Tuning a nanobody against ribosomal protein uS8

The target is the bacterial small ribosomal subunit protein uS8.

Target sequence: MGMTDPIADMLARMRNALMVRHQEVVVPHSKMKEAMAVLFSEEGYVRDFRVANDGNRKNIIIHLKYNDHGESVIRGMKRVSKPGQRVYVNTKNLKPVLGGLGNGVVSTSRGIKTVKQCITEKVGGEYICQIW

Starting nanobody, numbered sequentially along the chain: QVQLVESGGGLVQPGGSLRLSCAASGFTGFINSMGWYRQAPGKQRELVARFYSEYSKIYADSVKGRFTISGDNAKNTVYLQMNSLKPEDTAVYYCNARAESASDRNNFEDYWGQGTQVTVSS

Predicted starting complex, target first:
């Protein structure tokens, strides 16, 4: 039981919330989603996040970020690796997103990292999504 | 009044250990995360470690494997265990908390302690 692609679900919830200018979005917790939220926060795509416990259930509450004109800081998000069609990368086939204007997100043995971090640290992994 | 109180700094020999503590009080809004920054003479303040939860912690590359951040949510307290200290770890260490504003849950403010000196020398 459960959803087919929890990461795609996270991205869809964020996209939908941004579209209607909500200040926050709630996503069911997982360690991978939390690590992605940390990356999004540290890279400046979201304001911050918190983990909320409700009995035996956990949620991530993501505080969305908009500029002074009310436009979302996140311009787009794309799921790359999917159940049934996984995408893996190594240091030789990693490339900057939009000529360096966005970030690729890679799940590595050393945690969730940007493509830039993967190149610097010489580590590869599963190419999860792109965000810009 | 919002207050961050650091403790645990001092003088230590290379290879030694110190444990820093930071207690937050006076916050009316939710504290989203807490962390430690450091500033050596003539350098910019840099992140050392940030604690979001037991599962989400960030470390500067220069301290990975040597420093451990932990938190006690019941006490709004964050700790930094510093092991295998090196002379280049010498700096003033500042506690930081990022918290929601009580009047606007989408306003976030950074709060800083006054700092605690850590000196690593033989």
């Amino acid at each position: 039981m459960g959803m087919t692609d929890p990461i795609a679900d996270m991205l869809a919830r964020m996209r939908n919330a941004l579209m209607v200018r909500h200040q926050e979005v709630v996503v069911p917790h997982s360690k991978m989603k939390e690590a992605m939220a940390v990356l999004f926060s540290e890279e400046g795509y979201v304001r911050d996040f918190r983990v909320a416990n409700d009995g035996n259930r956990k949620n991530i509450i993501i505080h969305l970020k908009y500029n002074d004109h009310g436009e979302s800081v996140i311009r787009g998000m794309k799921r790359v690796s999917k159940p049934g069609q996984r995408v893996y990368v190594n240091t030789k086939n990693l490339k900057p997103v939009l000529g360096g204007l966005g970030n690729g997100v890679v799940s590595t043995s050393r945690g969730i990292k940007t493509v830039k971090q993967c190149i610097t640290e010489k580590v590869g992994g599963e190419y999860i999504c792109q965000i810009w | 009044q919002v207050q961050l109180v650091e403790s645990g700094g001092g003088l230590v020999q290379p290879g030694g250990s110190l444990r820093l503590s930071c207690a937050a009080s006076g916050f009316t809004g939710f504290i989203n995360s807490m962390g430690w920054y450091r500033q050596a003479p003539g350098k910019q303040r840099e992140l050392v470690a940030r604690f979001y939860s037991e599962y989400s912690k960030i470390y500067a590359d220069s301290v990975k494997g040597r420093f451990t951040i932990s938190g006690d949510n019941a006490k709004n307290t964050v700790y930094l265990q510093m092991n295998s200290l090196k002379p280049e770890d010498t700096a003033v260490y500042y506690c930081n908390a990022r918290a929601e504003s009580a009047s606007d849950r989408n306003n976030f403010e950074d709060y800083w302690g006054q700092g605690t000196q850590v000196t690593v020398s033989s």

Every structure and binding outcome here comes from computation, not from experimental measurement.

The first candidate makes the mutation S33N in the nanobody's CDR1. The starting design has no reliably predicted pose, so the serine has no contacts to describe. The mutation is expected to enhance affinity, and this candidate becomes the current lead. N33 hydrogen bonds to target D48, probably because its amide reaches an acidic group that the shorter serine cannot easily engage.

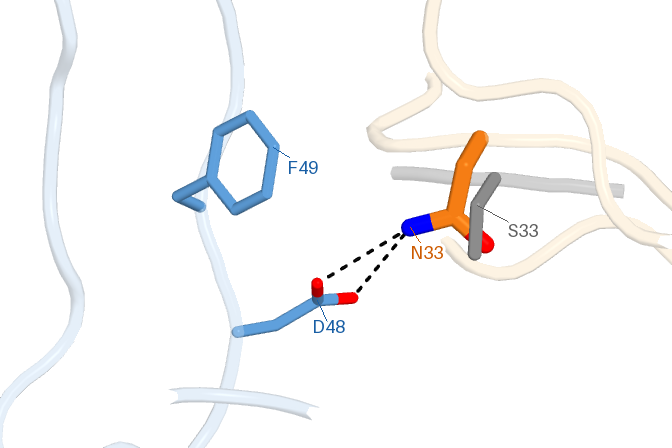
S33N beside target D48 and F49, with the old side chain in gray, the new one in orange and target residues in blue. Each close-up shows one of several predicted models, with close polar atoms joined by dashes; the text goes by what most predictions agree on, which may be fewer bonds.

Next comes F108I in CDR3, where the phenylalanine rests against target R47 and H63. The result is a large predicted gain, and the mutation is kept. I108 lies against target D48 and H63, and the nanobody's N32 picks up a hydrogen bond to target D48. The smaller, branched side chain may let CDR1 settle closer to this strand of the target.

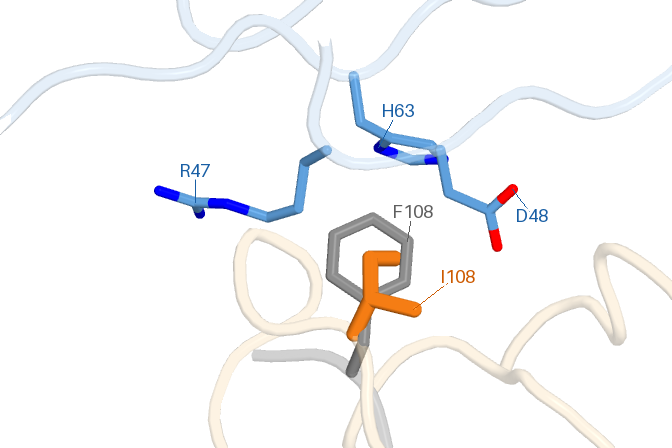
F108I with target R47, D48 and H63.

N106F changes a CDR3 asparagine that touches target Q23 and makes a backbone hydrogen bond to target R47. This candidate outperforms the current lead in silico and replaces it. F106 keeps those contacts and also reaches target E24, while the nanobody's E100 no longer sits close to that like-charged glutamate. Broader packing, less repulsion or both could explain the gain.

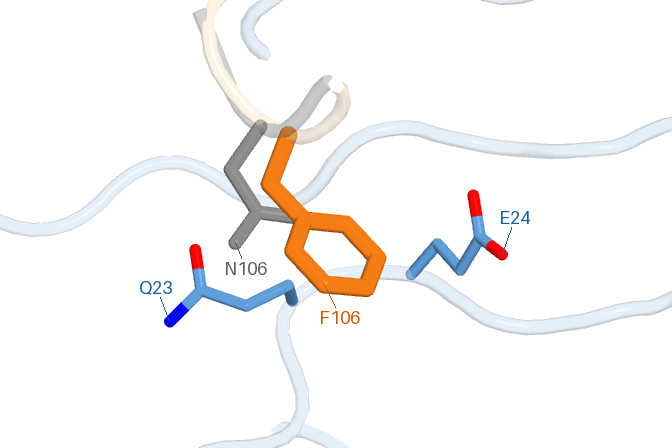
N106F with target Q23 and E24.

With S33N+F108I+N106F in place, K57T alters a CDR2 lysine that has no lasting contact with the target. Predicted binding is essentially unchanged, so the lysine stays. The threonine finds no partner either, which suggests that neither length nor positive charge matters much here.

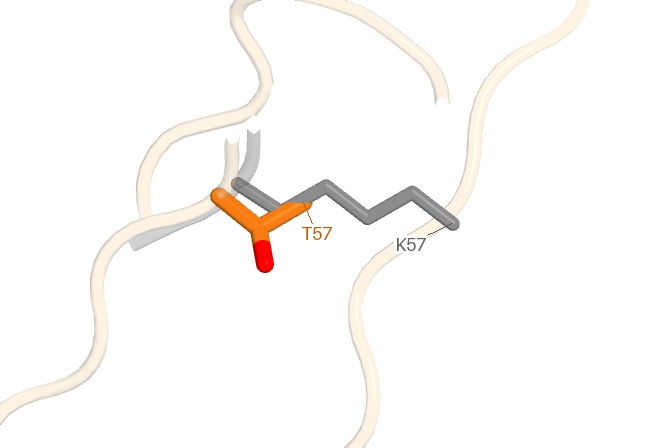
K57T, with no target residue near enough to show.

Y55G removes the side chain of a CDR2 tyrosine that leans on target K31. Predicted binding is much weaker, and the mutation is dropped. The nanobody can no longer be placed on the target with confidence. Losing the contact with K31 may be responsible, or glycine may leave the loop too flexible to hold its shape.

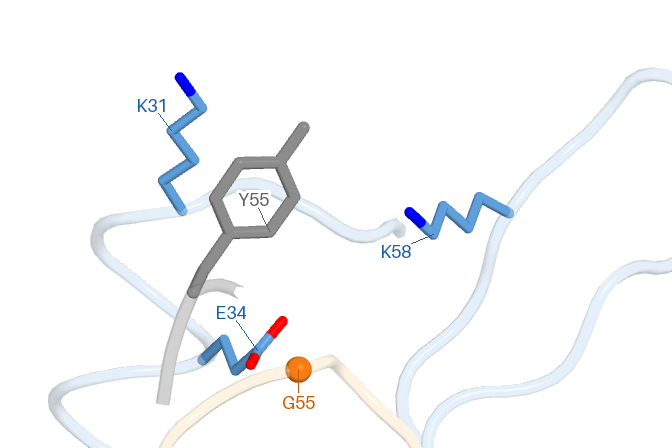
Y55G laid onto the earlier design's pose, with target K31, E34 and K58.

E54G puts glycine one position earlier, replacing a glutamate that makes no consistent target contact. The candidate comes out level in the prediction and is not adopted. G54 also stays clear of the target. CDR2 can evidently accept a glycine, so the trouble at position 55 seems specific to that site.

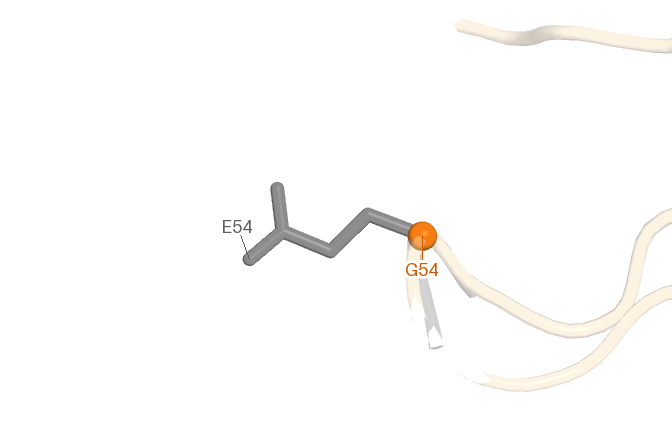
E54G, with no target residue close enough to draw.

In CDR3, D110H replaces an aspartate with no persistent partner on the target. Expected affinity stays about the same, and so does the current lead. H110 makes no stable contact itself, although the nanobody's R98 gains a salt bridge with target D48 and a hydrogen bond to the backbone of target R47. The contacts do not explain why these additions bring no benefit.

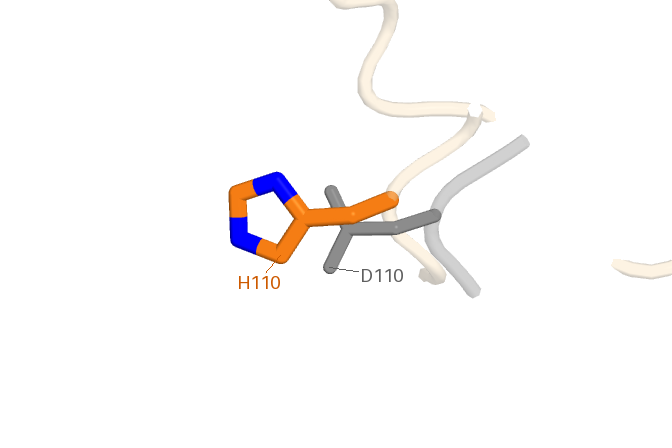
D110H, with no target residue within drawing range.

E109Y changes the neighboring CDR3 glutamate, which likewise has no regular contact with the target. It underperforms in silico and is set aside. The tyrosine does not engage the target, but other contacts shift. The nanobody's E100 now touches target R50 and hydrogen bonds to target H63, while its N32 loses hydrogen bonds to target D48 and H63, along with its packing against D48. This looks like a poor trade, and it suggests that a residue outside the interface can disturb one inside.

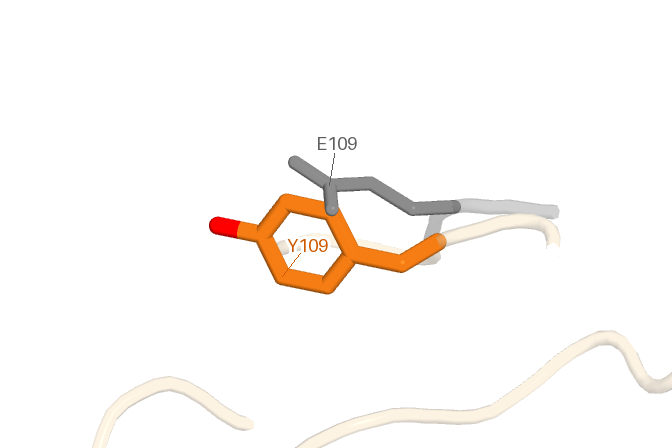
E109Y, with no target residue near enough to appear.

Y52H alters a CDR2 tyrosine that lies against target V38 and F49 and hydrogen bonds to target E42. The outcome is a predicted loss, so Y52 is retained. Histidine preserves the packing but not the bond to E42, presumably because it is too short. The nanobody's E100 also returns to the vicinity of target E24, which may add repulsion. Its R98 gains bonds to target D48 and the R47 backbone, apparently without making up the difference.

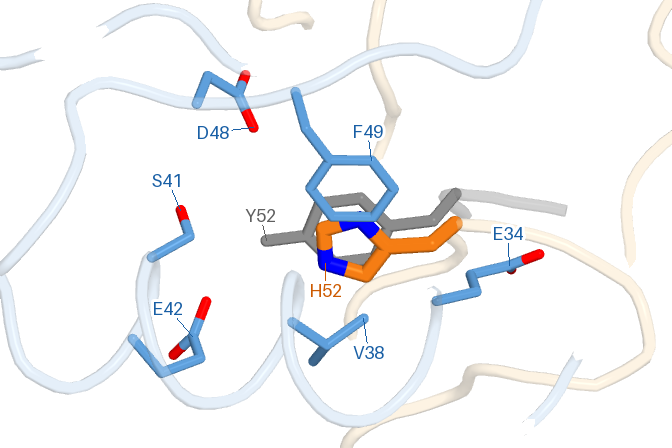
Y52H among target E34, V38, S41, E42, D48 and F49.

N32Q lengthens a CDR1 asparagine that hydrogen bonds to target D48 and H63 and nestles against target D48, F49 and R50. The candidate comes out far behind in the prediction and is discarded. Q32 keeps only the contact with R50, though the nanobody's R98 gains a salt bridge with target D48. Glutamine carries the same amide as asparagine, so the likely problem is geometry: an extra carbon moves that group out of register with its partners.

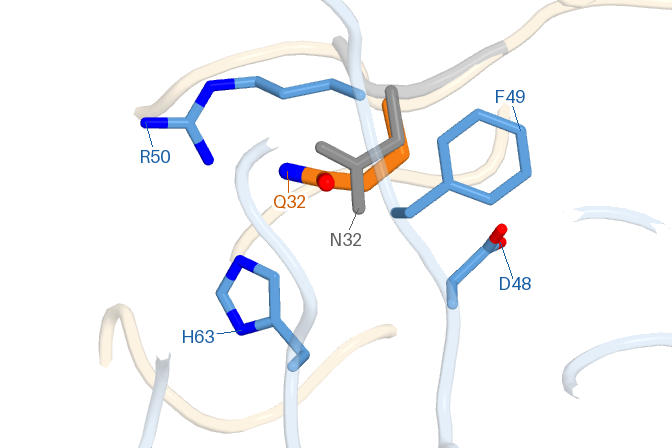
N32Q with target D48, F49, R50 and H63.

Y52W puts a larger ring in place of the tyrosine that spans target V38, F49 and E42. It is expected to reduce affinity sharply and is not carried forward. W52 touches those same residues, but hydrogen bonds to target D48 instead of E42. Meanwhile, the nanobody's N32 loses its hold on target D48, and its I58 comes away from target V38. The bulky indole seems to make its own contacts at its neighbors' expense.

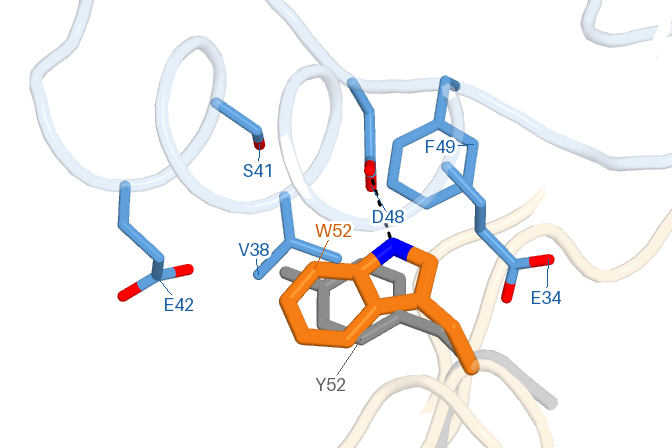
Y52W surrounded by target E34, V38, S41, E42, D48 and F49.

N32P introduces proline where the CDR1 asparagine bonds to target D48 and H63. A large predicted loss follows, and the current lead stands. No dependable pose emerges, so there are no new contacts to inspect. Proline cannot donate hydrogen bonds and also restricts the backbone, and either property could undo this part of the interface.

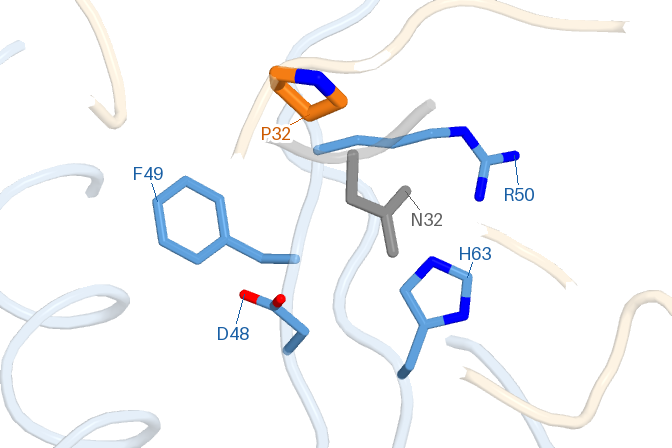
N32P near target D48, F49, R50 and H63.

With Y52I, a branched aliphatic side chain replaces the ring that covers target V38 and F49 and the hydroxyl that can reach target E42. This candidate underperforms by a wide margin in silico and is dropped. Its position on the target is uncertain. Hydrophobic character alone appears insufficient here, perhaps because isoleucine lacks tyrosine's flat shape, length and polar tip.

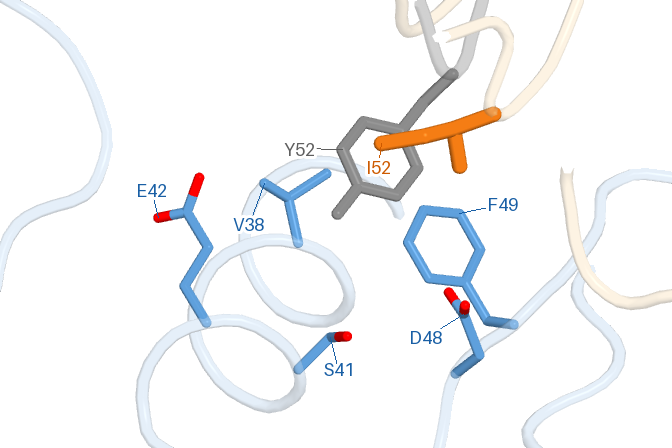
Y52I with target V38, S41, E42, D48 and F49.

N32S places a shorter polar residue at the CDR1 site that meets target D48, F49, R50 and H63. Predicted binding is far weaker, and N32 stays. Serine only grazes D48, F49 and R50, without the asparagine's hydrogen bonds. In CDR3, F106 loses its backbone bond to target R47 and I108 loses a contact it has with R47 in the current lead, while R98 gains bonds to target D48 and the R47 backbone. Taken with the glutamine result, this suggests that the site needs a polar group at just the right distance.

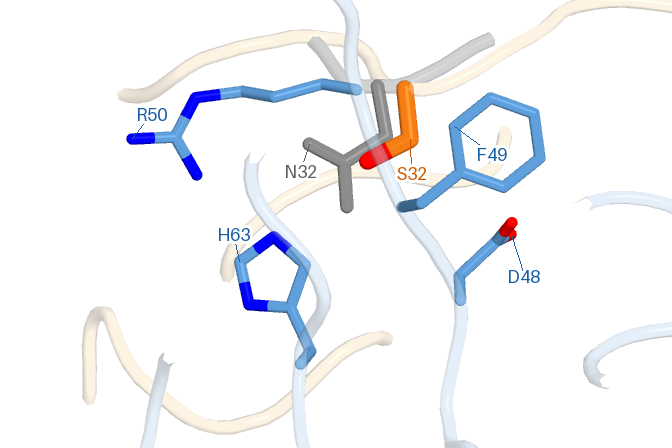
N32S beside target D48, F49, R50 and H63.

Y55F removes only the hydroxyl from the CDR2 tyrosine resting on target K31. The prediction is roughly a tie, leaving the current lead in place. F55 still lies against K31, so the hydroxyl seems dispensable. The backbone hydrogen bond between the nanobody's F106 and target R47 disappears, at no evident cost.

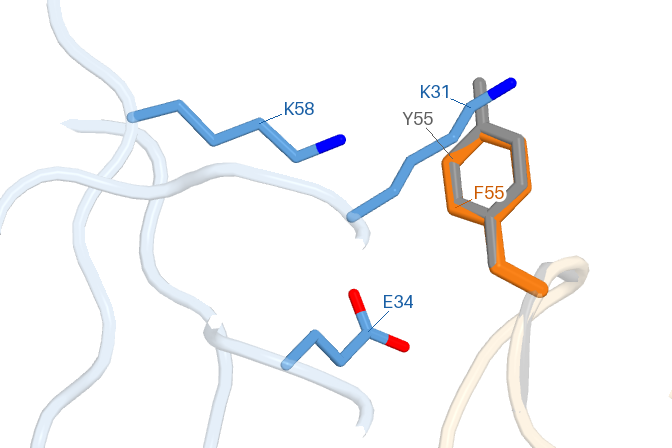
Y55F with target K31, E34 and K58.

Y55D swaps the same tyrosine, with its contact to target K31, for a small acidic residue. Predicted affinity hardly moves, and the mutation is not taken up. D55 keeps the packing against K31, with no salt bridge seen despite the opposite charges. An aromatic ring therefore appears unnecessary. Tyrosine, phenylalanine and aspartate all touch K31 and all restrain the backbone more than glycine does, and either feature could be what matters.

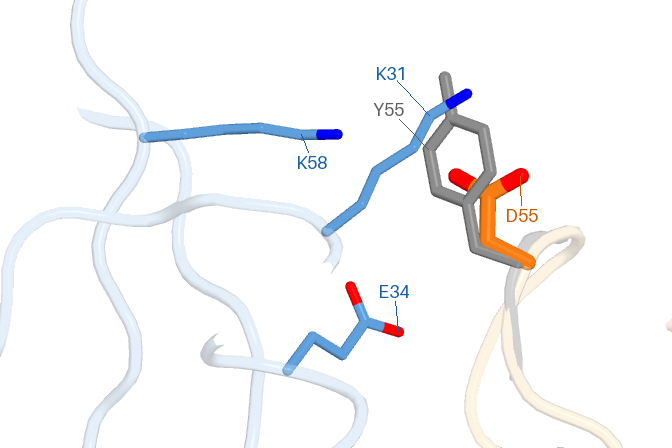
Y55D near target K31, E34 and K58.

Y52R brings a long, positively charged side chain to the CDR2 position that touches target V38 and F49 and bonds to target E42. It falls far behind the current lead in the prediction and is not kept. The complex has no trustworthy pose. Although acidic target residues lie nearby, a flexible arginine probably cannot reproduce the fit of the tyrosine ring against V38 and F49.

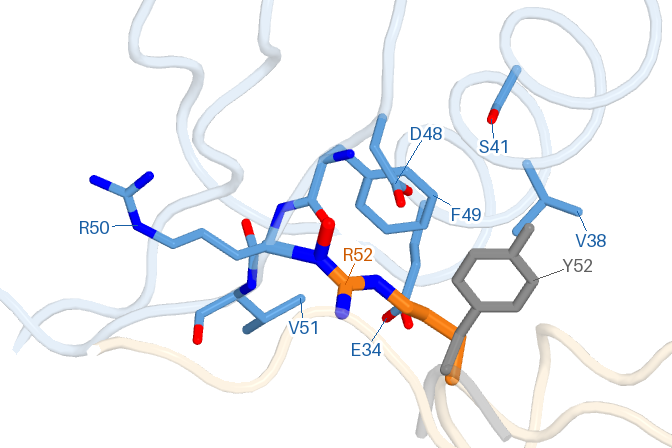
Y52R among target E34, V38, S41, D48, F49, R50 and V51.

The best design overall is S33N+F108I+N106F. Its predicted binding is far stronger than that of the starting nanobody, and its interface is modelled with moderate confidence.

Final sequence: QVQLVESGGGLVQPGGSLRLSCAASGFTGFINNMGWYRQAPGKQRELVARFYSEYSKIYADSVKGRFTISGDNAKNTVYLQMNSLKPEDTAVYYCNARAESASDRFNIEDYWGQGTQVTVSS

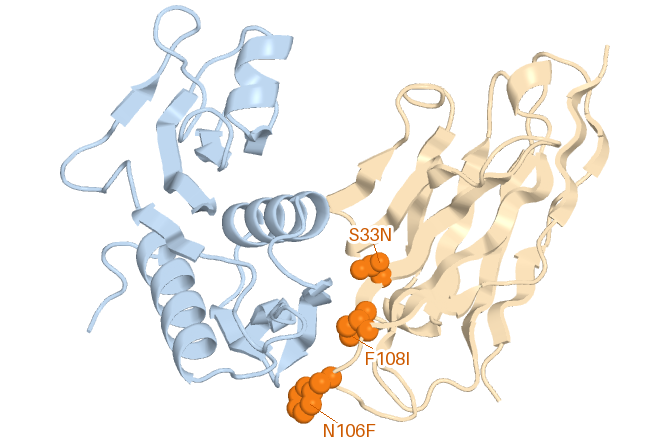
The whole final complex, with the target in pale blue, the nanobody in pale orange and the side chains from S33N+F108I+N106F as orange spheres.

The predictions favor a binder that meets the target strand from R47 to R50, and the neighboring H63, with precisely placed polar groups. Target D48 is the focus, taking hydrogen bonds from asparagines at nanobody positions 32 and 33. Position 32 is especially demanding, since glutamine, serine and proline all bring large predicted losses. In CDR3, isoleucine is much preferred to phenylalanine at 108, where it sits against target R47, D48 and H63. At 106, phenylalanine is preferred to asparagine and covers target Q23 and E24.

Along the target's helix, the predictions favor tyrosine at nanobody position 52, where it bridges target V38 and the strand residue F49 while bonding to target E42. Histidine falls short, and tryptophan, isoleucine and arginine fall much further. Position 55 is more forgiving, accepting tyrosine, phenylalanine or aspartate against target K31, but not glycine. The modelled interface also includes nanobody F30 against target R50, S53 and S56 bonded to target E34, I58 against target V38 and E42, and R105 paired with target E24, though no mutation tests their importance.

The mutations at nanobody positions 54, 57, 109 and 110, which lack stable target contacts, offer no predicted gain, and neither does any candidate that adds a salt bridge from R98 to target D48. Above all, the predictions favor avoiding changes, near or far, that pull the nanobody's N32 away from target D48.